Client: What surface of the target does this minibinder cover?

Consultant: It covers two helical stretches and nearby loops of D,D-heptose 1,7-bisphosphate phosphatase from Actinomycetes. All the structures and binding outcomes we discuss come from computation, not measurement.

Client: Here is the target sequence: MDRSGLDWCLFLDRDGVINRRLPDDYVRRWEQFEFLPEATTALGVLTNWAPHTVIVTNQQGVGKGLMSRAALDDIHSRLVEEIQMAGGRIDQVLACVHLASDHCACRKPQAGLAVQWLAEHPSLAGEKSVMVGDTASDVRMARNLARVTGGCTAVLVGDAESDPPSDLRVGSLAELASLVAHEERGGR

And here is the 65-residue starting binder: RRIVKANYKEAKKLLKDNYRILYLAAKLGGKMYFYDYTDASYDEISSIIDKFPSDDTIFYVAIER

Folding the sequences together gives this model.
Amino acid sequence: MDRSGLDWCLFLDRDGVINRRLPDDYVRRWEQFEFLPEATTALGVLTNWAPHTVIVTNQQGVGKGLMSRAALDDIHSRLVEEIQMAGGRIDQVLACVHLASDHCACRKPQAGLAVQWLAEHPSLAGEKSVMVGDTASDVRMARNLARVTGGCTAVLVGDAESDPPSDLRVGSLAELASLVAHEERGGR
Amino acid sequence: RRIVKANYKEAKKLLKDNYRILYLAAKLGGKMYFYDYTDASYDEISSIIDKFPSDDTIFYVAIER
């Protein structure tokens, strides 16, 4: 479906999409945060394509007491600054900081954070939303959002299995950026 | 479809105005509560909203006519 001339949102997972995952730990301090290859440059392209860009992330490390909310906020302030310096734009970072056992609707695969964003921006074409993530949880979040909005394109980064399957699979944000840059030049 | 931000009175009014509720979440104290509404009756949805009567509650509601 054509998004040209519409106001819509690109939702992005953080870990495994923007920054390298720490397999047995959380990114708890800025010094542990490492952008994935070309992620900042890719976001420059993607934020030219998408009129709004919002990070939606599960950060259970806060609920577990492994980092403070202030530490998480510092990480997010710094990553937004780095993306801006590279020519990108992040409109907001939305995090669920609760334990999985809290069953908060903000935790992916629930769509509560995206629903909150869209409710606060009622002029957006919610059915044109895109969700980019690296796990089945992200794809399920896109499907849960689509039941609310009437649509959401799920993009899976990397090799994870997902059921239901994503709408598109790419190896990296840089690959997605290349696809959307080609599409814009081609005048789709 | 439309997603709206509503307080308690506005959420009750949406229900009274006979909108079909596709999604209802309540945010209070930094936590968001979601209830599955797939087969919920008017009375079931009304009772869910009534669990959150505080002026501090924010409802996120998706509606269809």

How do they meet?

Consultant: Mostly through the binder's strands. Its Ile3, Tyr23, Lys27 and Tyr60 face the target's helices, while Gly30, Lys31 and Met32 follow the target from His98 to Ala105. We compare each variant with the baseline, meaning the best design so far, and carry mutations forward only when they improve on it.

Client: What does Arg1His with Met32Tyr do to the binder?

Consultant: The pair is predicted to weaken binding greatly. In the baseline, Arg1 hydrogen-bonds to the backbone of target Arg147. Met32, on strand 3, shares a backbone hydrogen bond with target Ala105 and rests against Gly112 and Gln116. The variant cannot be placed reliably, and neither mutation can be singled out.

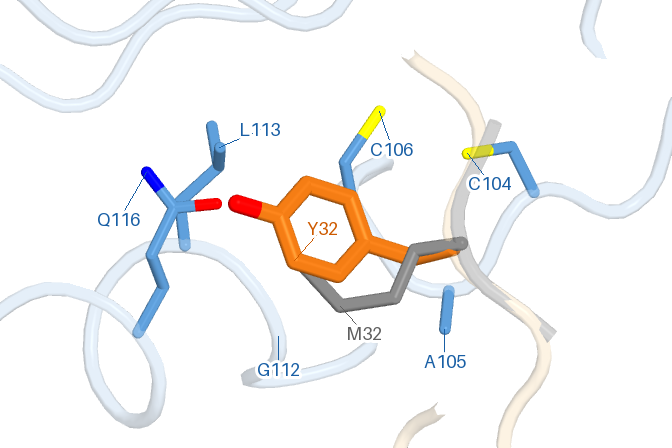
Met32Tyr laid onto the baseline pose near target Ala105, Gly112 and Gln116, with the old side chain gray, the new one orange and target residues blue. Only one of the repeated predictions is pictured each time, with dashes for its possible hydrogen bonds; only those that persist from model to model count as bonds in the text.

Client: And Leu22Lys, on strand 2?

Consultant: Computed binding goes down. Leu22 grazes target Val148, whereas lysine makes no lasting contact. Binder Asp36 gains a salt bridge to target Arg147, but binder Lys31 and Met32 lose their packing against target Asp102 and Gln116, respectively, so the cost may be indirect.

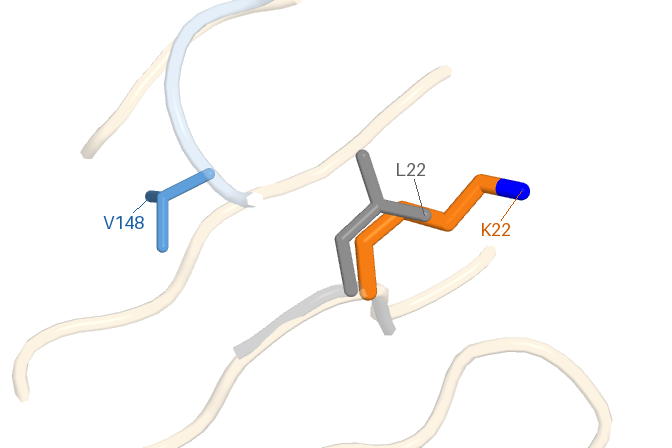
Leu22Lys beside target Val148.

Client: What about its neighbor, Tyr23Pro?

Consultant: That is computed to be highly unfavorable. Tyr23 covers target Val115 and Val148, and with proline no dependable binding arrangement emerges. Proline removes both the aromatic ring and a backbone hydrogen-bond donor, so it probably disturbs strand 2 as well as uncovering those valines.

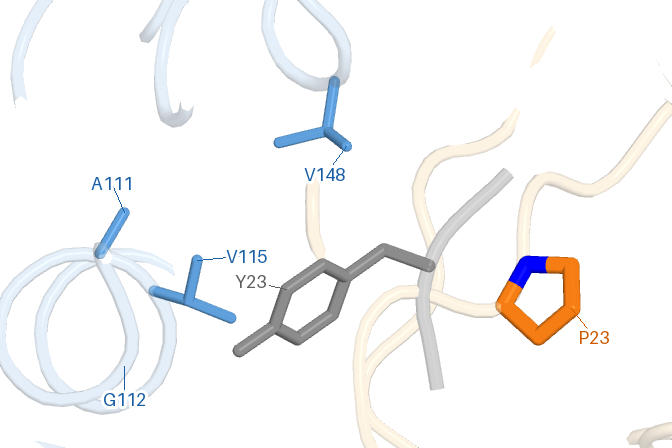
Tyr23Pro with target Ala111, Gly112, Val115 and Val148.

Client: How does Met32Trp fare?

Consultant: Computed binding drops sharply. Methionine's flexible chain lies among target Ala105, Gly112 and Gln116, while the tryptophan variant has no trustworthy placement. A large, rigid ring may be hard to accommodate there without strain.

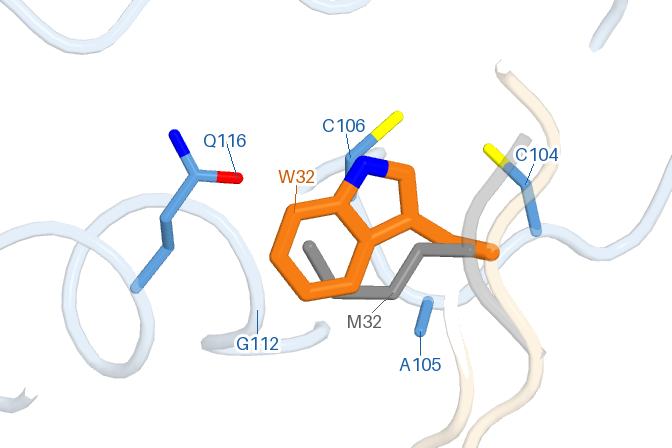
Met32Trp among target Cys104, Ala105, Cys106, Gly112 and Gln116.

Client: What happens with Ala62Leu, on strand 4?

Consultant: It is predicted to weaken binding severely. Ala62 only brushes target Val148, and the leucine variant's position on the target is uncertain. The larger side chain may crowd its neighbors, though no contacts are available to confirm that.

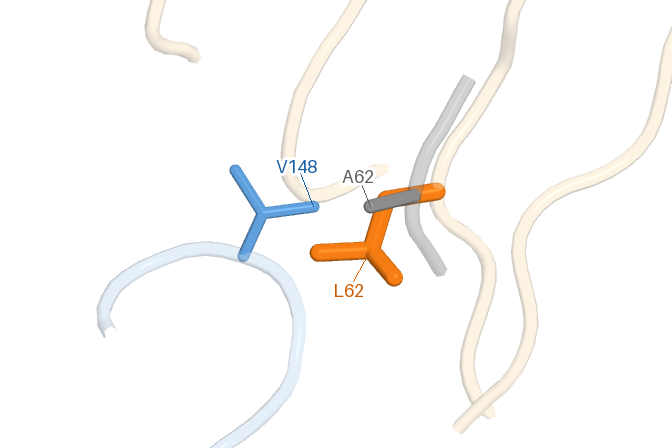
Ala62Leu next to target Val148.

Client: And Lys5Leu, on strand 1?

Consultant: The mutation is computed to be unfavorable. Both side chains merely skim target Ala119 and Glu120. Binder Ile3 gains contact with target Val115, while Met32 loses its contact with target Gln116. Removing a positive charge near the acidic Glu120 is a plausible cost.

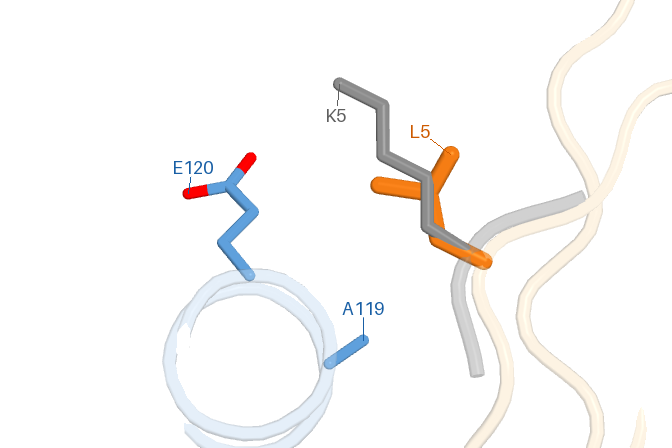
Lys5Leu near target Ala119 and Glu120.

Client: What does Met32Tyr do alone?

Consultant: Computed binding falls steeply. Methionine's fit against target Ala105, Gly112 and Gln116 gives way to a complex with no reliable geometry. On this baseline, then, tyrosine is enough to cause a large predicted loss without Arg1His.

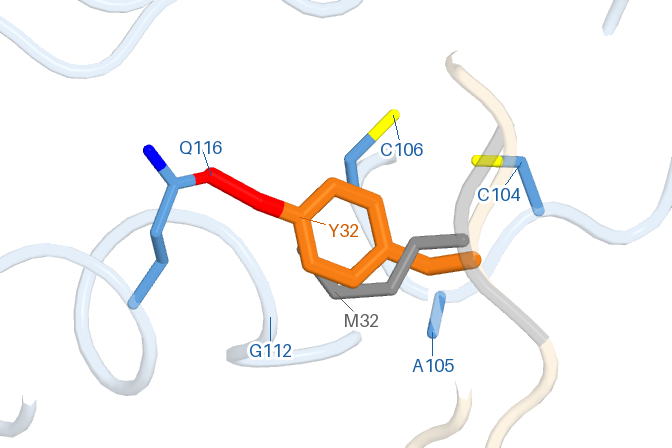
Met32Tyr with target Cys104, Ala105, Cys106, Gly112 and Gln116.

Client: Suppose Met32Leu comes with Ile21Phe, on strand 2?

Consultant: Together they are predicted to weaken binding greatly. Position 21 has no stable target contact either way. Leu32 keeps the backbone bond to target Ala105 and still meets Gly112, but not Gln116. Binder Phe34 and Ala62 gain contacts, yet Ile3 loses target Val148, and Gly30 and Lys31 lose their hydrogen bonds to target His98 and Asp102. This suggests a shifted interface, which either mutation could cause.

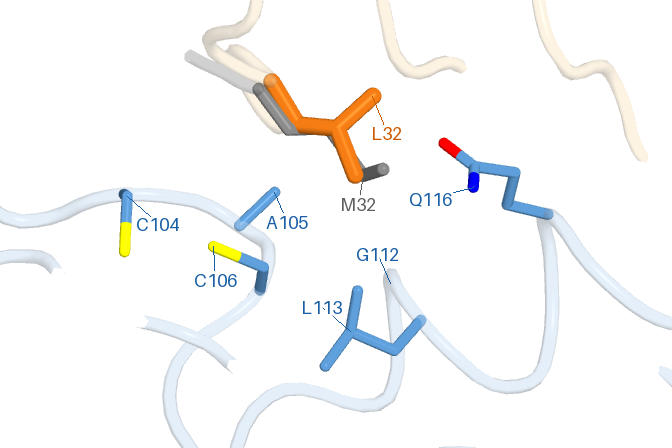
Met32Leu near target Ala105, Gly112, Leu113 and Gln116.

Client: How about Ile3Leu with Tyr60His, on strands 1 and 4?

Consultant: That combination is computed to be very unfavorable. Ile3 normally nestles against target Leu118, Ala119 and Val148, while Tyr60 lies over target Gln116 and Ala119 and hydrogen-bonds to Glu120. The variant has no convincing placement. Altered branching or the smaller ring could spoil the fit, but their effects are not separated.

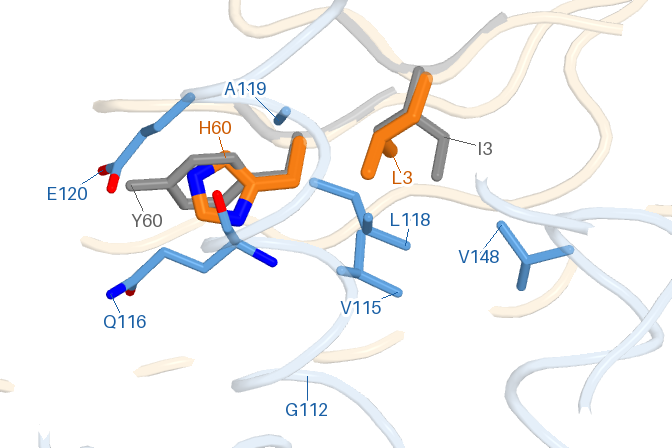
Ile3Leu and Tyr60His laid onto the baseline pose near target Gln116, Leu118, Ala119, Glu120 and Val148.

Client: What is the effect of Tyr33Met, on strand 3?

Consultant: It is predicted to weaken binding. Either side chain has only glancing contact with target Ala105, so the changes appear elsewhere. Binder Ile3 and Phe34 gain packing against target Val115 and Ala105, respectively, and Asp36 pairs with target Arg147. However, binder Lys31 loses its hydrogen bond to the backbone of target Asp102 and its contact with Cys104. The tyrosine may help hold strand 3 in position along that stretch.

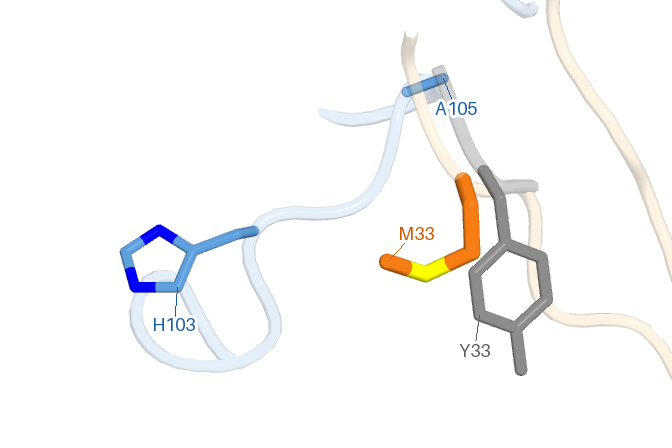
Tyr33Met near target His103 and Ala105.

Client: And Tyr60Ala by itself?

Consultant: Computed binding goes far down, and the complex is poorly defined. Alanine can neither span target Gln116 and Ala119 nor offer a hydroxyl to Glu120, which suggests that the tyrosine helps anchor the binder on this helix.

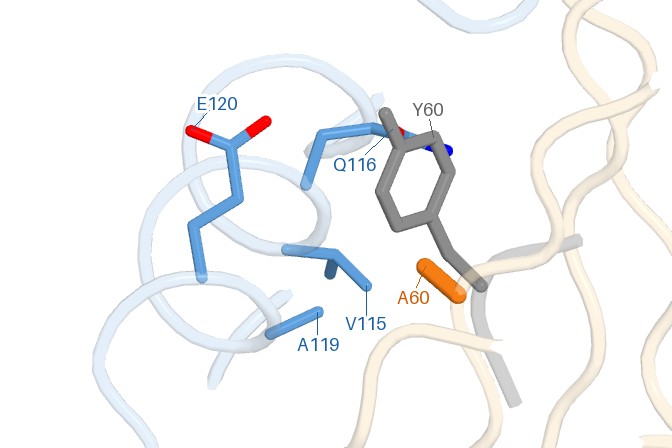
Tyr60Ala with target Val115, Gln116, Ala119 and Glu120.

Client: What happens with Ala25Phe, on strand 2?

Consultant: It is predicted to strengthen binding greatly, and this variant becomes the baseline. Ala25 makes no lasting contact, whereas Phe25 reaches target Ala105, Gly112, Val115 and Val148. The ring seems to fill a nonpolar hollow between the loop and the two helices, where glycine's lack of a side chain leaves room. Around it, binder Ile3 gains target Val115, Lys5 forms a salt bridge with target Glu120, and Tyr23 exchanges its contact with target Val115 for one with Arg147.

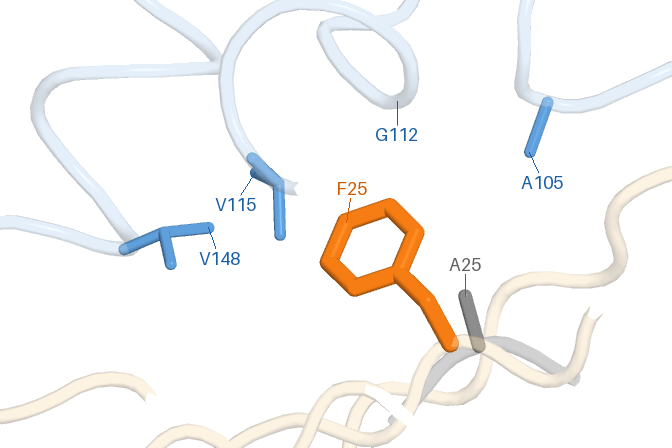
Ala25Phe among target Ala105, Gly112, Val115 and Val148.

Client: On that baseline, what does Met32Tyr do together with Phe34Tyr?

Consultant: Computed binding goes down. Met32 in this baseline rests on target Ala105 and Gly112. Tyr32 keeps those contacts and the backbone bond, adds target Cys104, Cys106 and Leu113, and both touches and hydrogen-bonds to Gln116. Binder Tyr60 also gains a hydrogen bond to that glutamine. Farther along strand 3, Tyr34 still grazes target Ala105 and Gln110, but no longer Arg147. The contacts do not explain the loss, and either mutation could be responsible. A variant can touch more of the target and still rank lower.

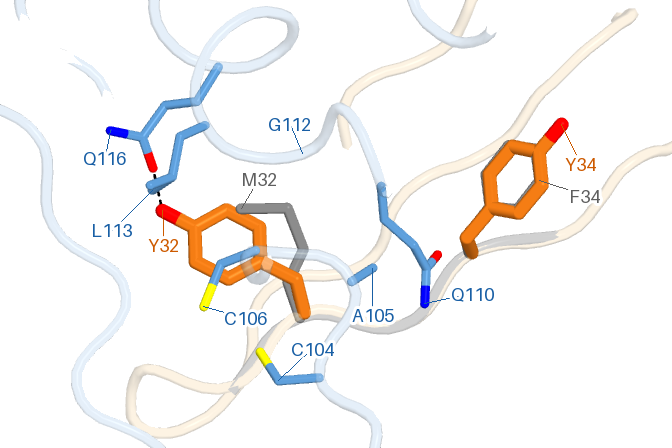
Met32Tyr and Phe34Tyr near target Cys104, Ala105, Cys106, Gln110, Gly112, Leu113 and Gln116.

Client: How does Lys27His with Phe34Trp fare?

Consultant: The pair is computed to be unfavorable. Lys27, on strand 2, hydrogen-bonds to target Gln116, which the shorter histidine hardly reaches. Trp34 presses against target Gln110, Asn144 and Arg147, where phenylalanine makes only light contacts, but binder Phe25 loses target Ala105. The missing hydrogen bond or a nudge to Phe25 may outweigh what the larger ring adds.

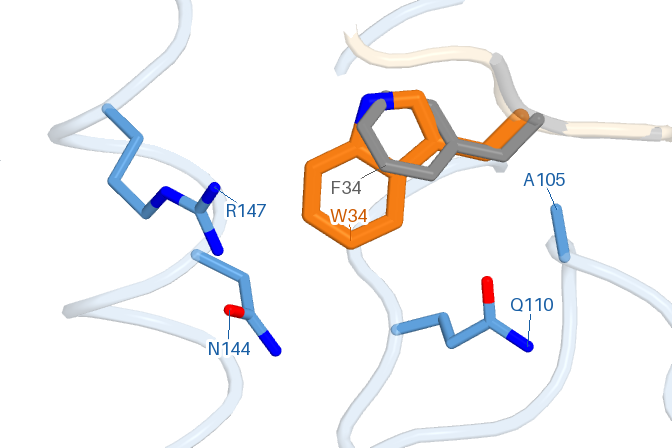
Phe34Trp beside target Ala105, Gln110, Asn144 and Arg147.

Client: What about Arg1Phe with Ile3Val, at the binder's N-terminal end?

Consultant: They are predicted to weaken binding. Phe1 gives up arginine's hydrogen bond to the backbone of target Arg147 and only skims Arg147, Val148 and Thr149. Ile3 meets target Val115, Leu118, Ala119 and Val148, but valine, one carbon smaller, keeps just Ala119. Binder Tyr60 gains a hydrogen bond to target Glu120, apparently too little to compensate. Both positions lose something, so the cost cannot be assigned to one.

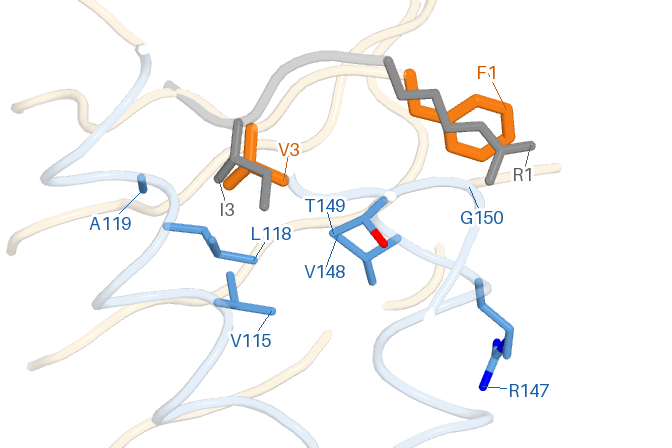
Arg1Phe and Ile3Val with target Val115, Leu118, Ala119, Arg147, Val148 and Thr149.

Client: And Tyr23Phe with Tyr37Leu?

Consultant: Computed binding goes up, and both mutations join Ala25Phe in the baseline. Phe23 lies against target Arg147 and Val148 just as tyrosine does, and position 37, in a loop, has no persistent target contact before or after. The contacts therefore leave the gain unexplained. Dropping a hydroxyl might suit the nonpolar surface near Val148, or leucine might act within the binder, but neither is tested alone.

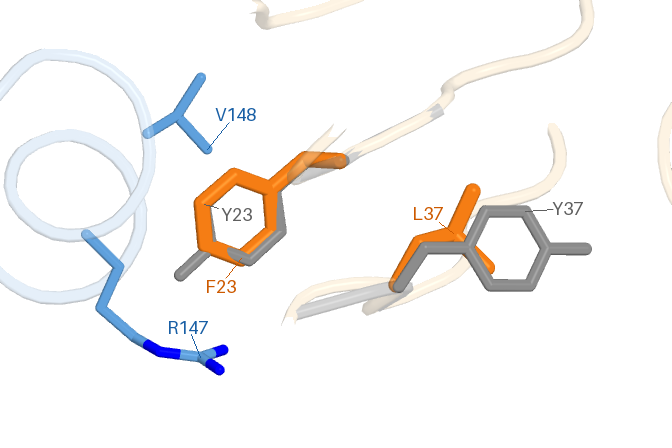
Tyr23Phe and Tyr37Leu with target Arg147 and Val148.

Client: What does Arg1Tyr do with Gly30Ser, both in loops?

Consultant: That variant is computed to be unfavorable. Tyr1 leans on target Val148 in place of arginine's hydrogen bond to the Arg147 backbone, and binder Ile3 loses target Leu118. Ser30 keeps glycine's backbone hydrogen bond to target His98. The visible changes lie near position 1, though serine could also strain a loop suited to glycine.

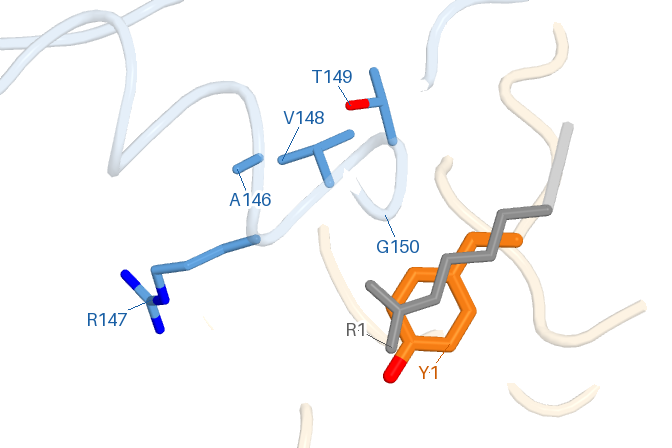
Arg1Tyr near target Ala146, Arg147, Val148, Thr149 and Gly150.

Client: Which design ranks highest overall?

Consultant: The one carrying Tyr23Phe, Ala25Phe and Tyr37Leu. Its computed binding is far stronger than that of the starting binder, and its interface is predicted with confidence. Its sequence is: RRIVKANYKEAKKLLKDNYRILFLFAKLGGKMYFYDLTDASYDEISSIIDKFPSDDTIFYVAIER

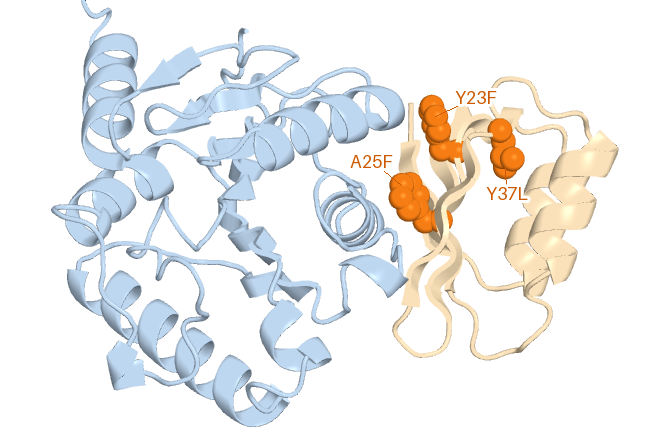
The whole final complex, with the target pale blue, the binder pale orange and the side chains of Phe23, Phe25 and Leu37 as orange spheres.

Client: So what does this target want from a binder?

Consultant: The predictions favor a sheet with a nonpolar center. Binder Phe25, the source of the largest computed gain, fills the space among target Ala105, Gly112, Val115 and Val148. Beside it, they favor an aromatic ring at position 23 over target Val148, isoleucine at 3 to bridge the two helices, and tyrosine at 60 across target Gln116 and Ala119. Flexible methionine does best at 32, where the backbone pairs with target Ala105.

Around the rim, the favored design makes polar contacts. Binder Arg1 and Lys31 hydrogen-bond to the target backbone at Arg147 and Asp102, Lys27 to target Gln116, and the Gly30 backbone to target His98. Binder Lys5 and Asp36 form salt bridges with target Glu120 and Arg147.

The predictions argue against proline at binder position 23, large rings at 32, leucine at 62 and alanine at 60, and less strongly against replacing Lys5, Leu22 or Tyr33 as tried here. Added bulk is favored where the target appears to leave a hollow, as it does opposite position 25.